Engineer: The target is thialysine N-epsilon-acetyltransferase from Caenorhabditis elegans: MKNFEIVTVTPDHAEQLISMIHELAEFEKMKSSVVNTAEKLRKDIENKAVHGFIAFIGEEPAGMNLFYYAYSTWVGQYLHMEDLYIRPQFRRMGLARTLWKKLAELARDKGIVRLEWAVLDWNKNAIALYDTVDYVNLTKSEGWFTFRMDGAAINKFADE

The starting minibinder is: RRVEDLSEEERRELRETMRRQGINPDNPEALEEFFQLQEMARYFFASSVLREAHRAIRERFPQ

This is the structural model for those sequences.
């Protein structure tokens, strides 16, 4: 079993996190779609807009788990998992579940009663991981839709 | 792997997923790009990047 260490994300990890985010963007040739930068991410971590755990094997980053605190007027503060990524060369080591479990432990320790995330319905590998725990599919069981306005739509509506 | 390496069952499932997502399964480039996205998804269990990649393919190859 390979040893990995998981640490809490700090602003100094921004370059490593952005590098991992860019691995998919480079693969899909979507360079223009990535708005965020290491500089912006460093500040967002520093200002606590985003949090995370980062995994290392030796000094090499192996994966990451990025999340943020959100608010429900019913249950108070809760956690939203935004990214859970394992670099290809480090898969099949239980690292995804371990990073994800770190977030659940944080929630438990803070008395937080809601942890949410989203998954594409065709991502069978991710859903197989999630099927190892108790969850509710809100779209299926409660009919929740997620709506998004992009910048153009926002500006149009705001200028009405 | 490549789309050519898929079994008939795998190819059928890929095309059905694409149809459900509003992506043209009869475009060979779309078929290959969506398959490669699914392969990358093995490493992205929750990902804003994966969501954006999916959206970009839908925009380029609509049904």

Analyst: Every structure here, and every gain, loss or tie, is computed rather than measured.

Engineer: Do the binder edits Ser47Lys and Ser48His make it a poorer binder?

Analyst: Yes, it is predicted to be poorer. Loop residue Ser47 only grazes the target, but Ser48, in helix 3, packs against target Glu82 and hydrogen-bonds to Asp83. Larger side chains may not fit there, though the variant has no reliable pose.

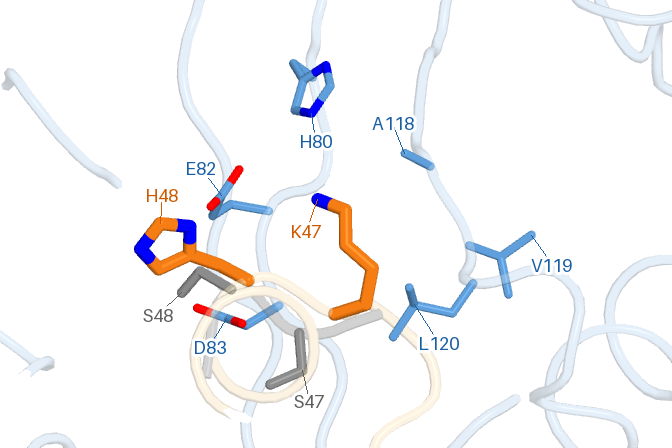
Ser47Lys and Ser48His, with old side chains gray, new ones orange and target residues, including Glu82 and Asp83, blue. These views use one predicted model apiece and draw its polar contacts as dashes; the text follows the consensus of the predictions, so the two can differ.

Engineer: Assess whether Val49Phe with His54Ile damages binding.

Analyst: It doesn't; predicted binding is stable. In helix 3, Phe49 keeps valine's contacts with target Ile21 and Leu24 and adds Ala25 and Met30, while Ile54 packs much as histidine does. Binder Gln21 and Leu37 lose contact with target Trp122, perhaps offsetting that gain. The start remains the running best.

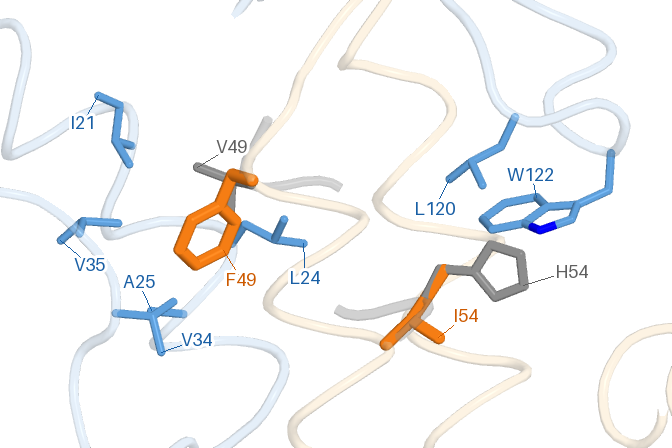
Val49Phe and His54Ile with target Ile21, Leu24, Ala25, Leu120 and Trp122.

Engineer: Pick the word for binding with Gln38Ile, Ser48Met and His54Trp: stronger or weaker?

Analyst: Weaker, by prediction, with no dependable pose. Gln38 and His54 normally rest against target Trp122, and Met48 lacks the hydroxyl that bonds to target Asp83. Any of these edits could be responsible.

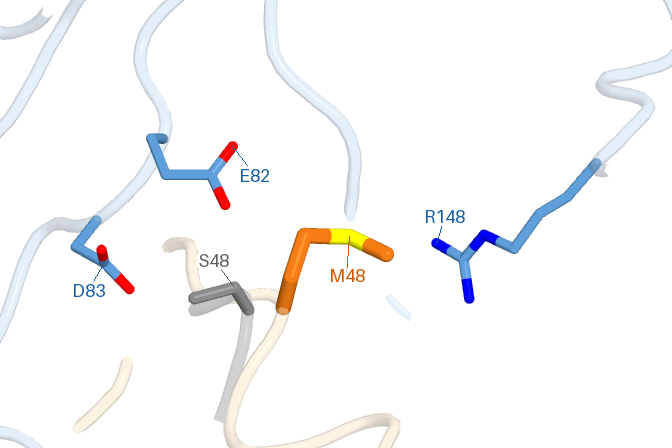
Ser48Met with target Glu82, Asp83 and Arg148.

Engineer: Could you check whether Glu13Asp, Leu37Lys and Ser48Asn give the target a stronger partner?

Analyst: No, a far weaker one is predicted, and its placement is uncertain. The edits shorten the salt-bridge partner of target Lys124, put a charge where leucine meets target Trp122, and again replace Ser48.

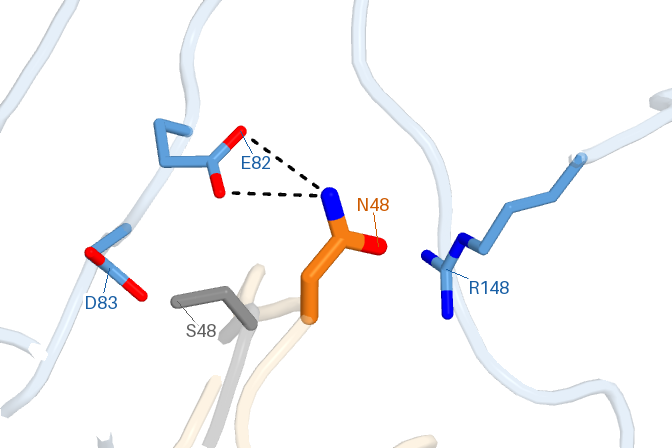
Ser48Asn with target Glu82, Asp83 and Arg148.

Engineer: Is the variant with Arg42Glu and Tyr43Ser a poorer binder than the running best?

Analyst: No, it is predicted to be better, and both edits carry forward. In helix 2, Arg42 sits near the like charge of target Arg91, whereas Glu42 forms salt bridges with target Arg91 and Arg92. Ser43 gives up packing against target Pro88 and Arg91 but adds a hydrogen bond to Ile86's backbone. Either edit could help.

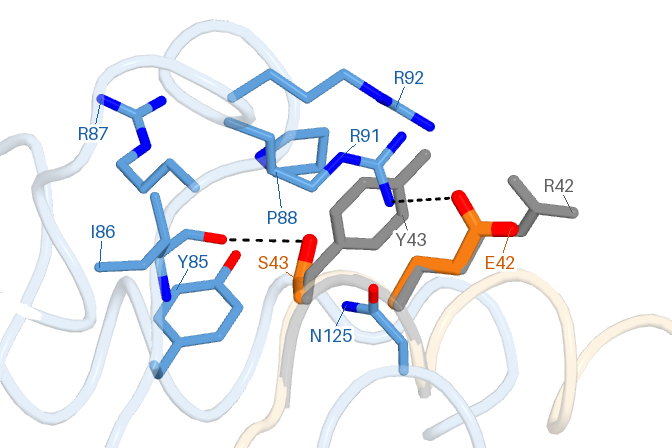
Arg42Glu and Tyr43Ser with target Tyr85, Ile86, Pro88, Arg91 and Arg92.

Engineer: Assess whether Glu42Arg with Ala56Gly damages binding.

Analyst: It does; predicted binding suffers. Arginine replaces the salt bridges to target Arg91 and Arg92 with likely repulsion. Position 56 has no steady contact either way, although glycine may loosen helix 3.

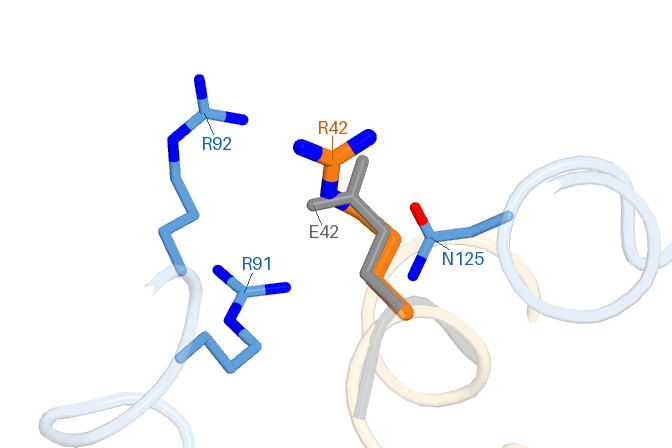
Glu42Arg with target Arg91, Arg92 and Asn125.

Engineer: Stronger or weaker with Gln21His, Ala41Gly and Phe44Arg?

Analyst: Stronger in the prediction, making this the running best. Loop residue Arg44 trades phenylalanine's packing against target Leu24 for hydrogen bonds to the backbone of Met20, Ile21 and Glu23. Carbonyls at that helix end plausibly suit a positive side chain. His21 keeps the bond to target Asp121, while both it and Gly41 lose contact with target Trp122. No edit is tested alone.

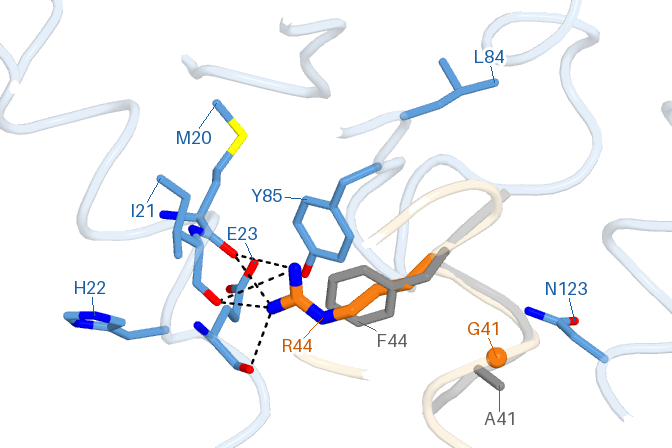
Phe44Arg and Ala41Gly with target Met20, Ile21, Glu23, Tyr85 and Asn123.

Engineer: Do Phe34Tyr, Gly41Asp and Phe45Tyr give the target a stronger partner?

Analyst: No, a far weaker one, as modelled. Tyr34 adds a hydrogen bond to target Trp122, Tyr45 adds one to target Asn125, and Asp41 packs against target Asn123, which glycine only brushes. Binder Leu50 and His54 lose interactions with Trp122. Confining aspartate's charge may be costly, but the contacts don't settle the cause.

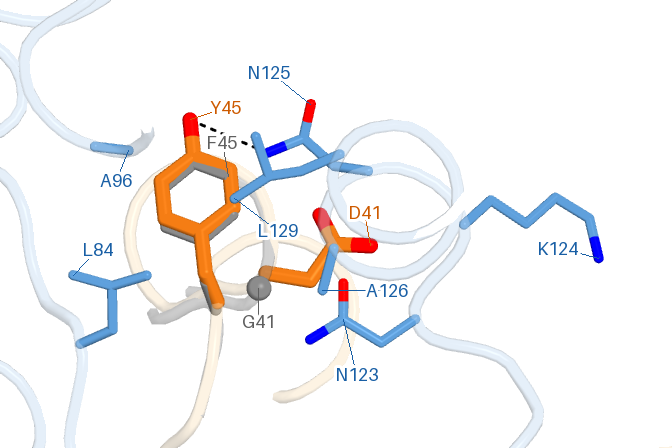
Phe45Tyr and Gly41Asp with target Leu84, Asn123, Asn125 and Leu129.

Engineer: Do Ser43Tyr, Arg44Phe and Ala46Ser make a poorer binder?

Analyst: Yes, a poorer one is predicted. The restored rings regain their packing but forfeit the side-chain hydrogen bonds to the target backbone. In the loop, Ser46 bonds to target Ala118 and Tyr130 but loses alanine's packing against Met81 and Asp83.

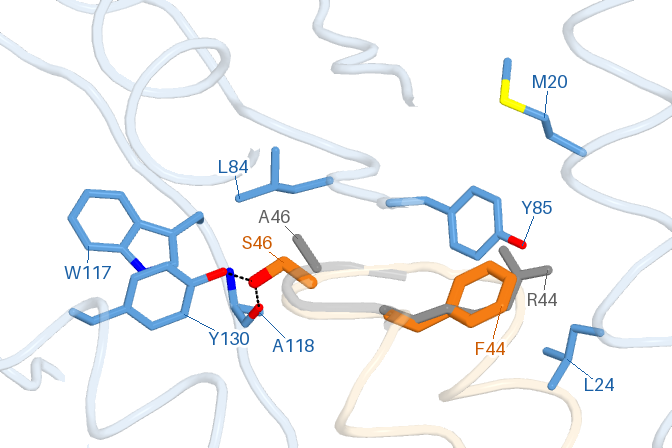
Ala46Ser and Arg44Phe with target Met20, Leu24, Tyr85, Ala118 and Tyr130.

Engineer: Assess whether Ser43Pro, Arg55Gln and Ala56Pro damage binding.

Analyst: They do; predicted binding suffers greatly, and no trustworthy pose emerges. In the running best, Ser43 pairs backbones with target Ile86, Arg55 bonds to target Ser33, and Ala56 touches target Met30. Proline lacks a backbone amide hydrogen, so it could disrupt that pairing and both helices.

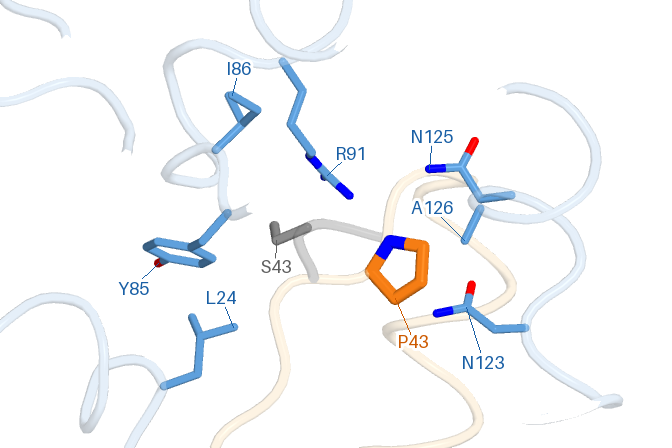
Ser43Pro, laid onto the earlier design's pose, with target Tyr85, Ile86 and Arg91.

Engineer: Which word fits Ser43Phe, Ala46Ser and Leu50Thr: stronger or weaker?

Analyst: Weaker, by a large predicted margin. Phe43 packs more widely but loses the hydroxyl bond to target Ile86, Ser46 again loses target Met81, and Thr50 still touches target Trp122. The unedited Arg44 swaps its bonds to the target helix end for a salt bridge with target Glu28, possibly a poor trade.

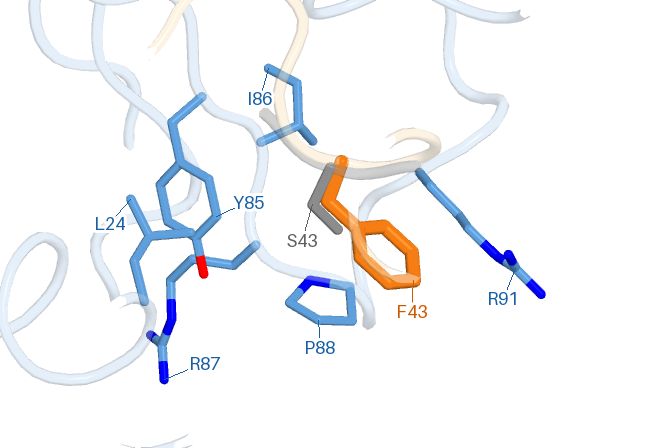
Ser43Phe with target Tyr85, Ile86, Pro88 and Arg91.

Engineer: Could you check whether Thr17Phe, Leu37Phe and Ala46Ser make a stronger partner?

Analyst: No, a much weaker one is expected, with no settled pose. Thr17 in helix 1 and Leu37 in helix 2 both lie against target Trp122, where added rings may crowd each other. Ser46 also makes a packing position polar.

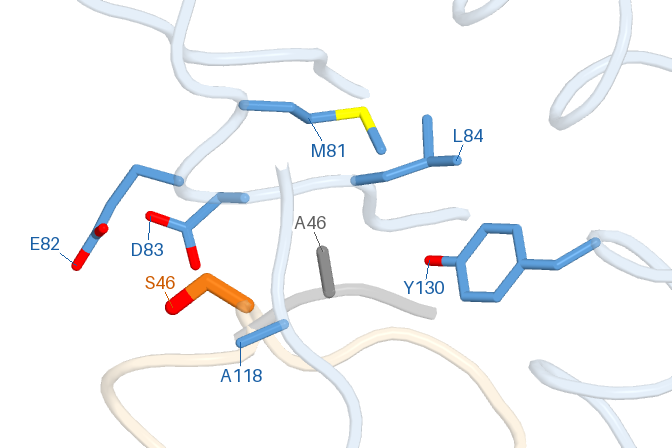
Ala46Ser, laid onto the earlier design's pose, with target Met81, Leu84, Ala118 and Tyr130.

Engineer: Is the variant with His21Lys, Phe34Tyr and Ala46Phe a poorer binder?

Analyst: Yes, far poorer by prediction, and it cannot be placed reliably. Ala46 sits against target Met81 and Asp83, probably with little room for a ring. Disturbing His21's bond to target Asp121 or Phe34's packing against target Trp122 may also matter.

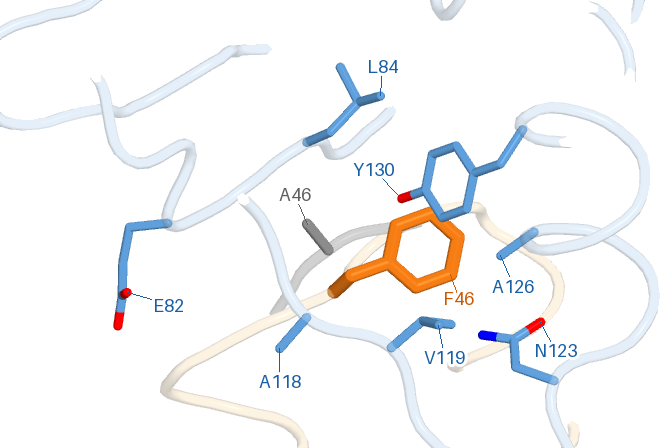
Ala46Phe with target Glu82, Leu84, Ala118 and Tyr130.

Engineer: Assess whether Met40Tyr, Ser43Tyr and His54Leu damage binding.

Analyst: They do; computed binding suffers. Tyr40, in helix 2, keeps contact with target Leu24 and adds Glu23 and Tyr85. But Tyr43 loses serine's side-chain bond to target Ile86, and Leu54 scarcely reaches histidine's target partners, Leu120 and Trp122. Those losses may outweigh the gain.

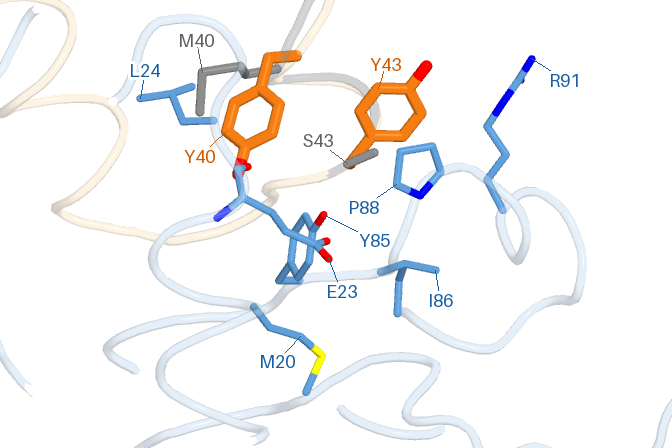
Ser43Tyr and Met40Tyr with target Glu23, Leu24, Tyr85, Ile86 and Pro88.

Engineer: Stronger or weaker with His21Phe, Phe34Ala and Glu42Phe?

Analyst: Far weaker, as predicted, with the pose unresolved. Phe21 cannot make histidine's bond to target Asp121, and Ala34 removes a ring from beside target Trp122. Glu42 by now lies against target Asn125 without its earlier salt bridges, so breaking those is not the explanation.

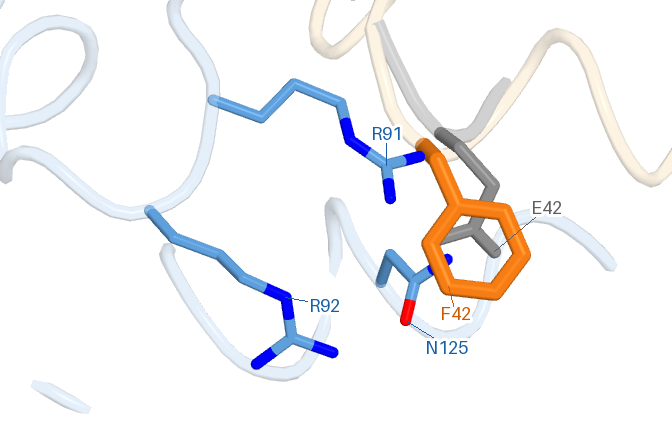
Glu42Phe with target Arg91, Arg92 and Asn125.

Engineer: Do Phe45Tyr, Ala46Thr and Ala53Gly give the target a stronger partner?

Analyst: Yes, a stronger one is predicted, and the edits are kept. Tyr45 retains most of phenylalanine's packing and hydrogen-bonds to target Asn125. Thr46 bonds to target Ala118 and Tyr130, as serine can, yet keeps alanine's contact with Met81, plausibly through its methyl group. Gly53 only skims target Met30, where alanine has no steady contact. The credit cannot be divided among them.

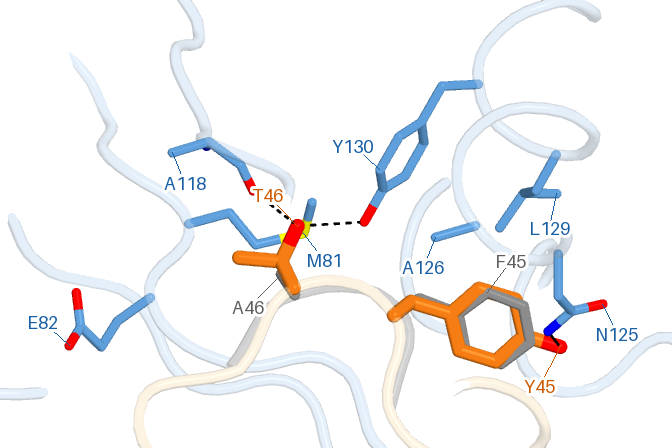
Phe45Tyr and Ala46Thr with target Met81, Ala118, Asn125 and Tyr130.

Engineer: Which design is best overall?

Analyst: That one, predicted to bind far better than the start, with a confidently modelled interface. It carries Gln21His, Ala41Gly, Arg42Glu, Tyr43Ser, Phe44Arg, Phe45Tyr, Ala46Thr and Ala53Gly: RRVEDLSEEERRELRETMRRHGINPDNPEALEEFFQLQEMGESRYTSSVLREGHRAIRERFPQ

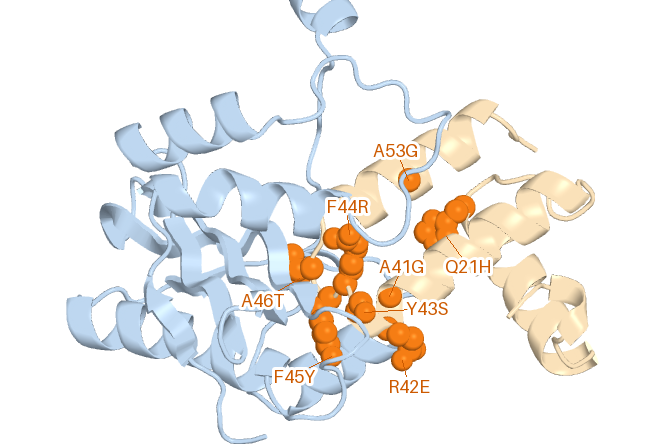
The final complex, with the target pale blue, the binder pale orange and side chains that differ from the start as orange spheres.

Engineer: What does this target want from a binder?

Analyst: The predictions favor an interface centred on binder positions 42 to 46, whose backbone pairs with target Leu84 and Ile86. They prefer glutamate over arginine at 42, serine at 43, arginine at 44 to reach backbone carbonyls, an aromatic ring at 45, and threonine at 46 to pack and hydrogen-bond together. They also favor keeping Ser48 beside target Glu82 and Asp83, and Thr17, Phe34, Leu37 and Leu50 around target Trp122.

Because edits come in groups, the cautions are inferences: avoid bulk at 43, 46 and 48, aspartate at 41, and proline in the helices. Extra packing tends not to pay in these predictions when it costs hydrogen bonds to the target's backbone.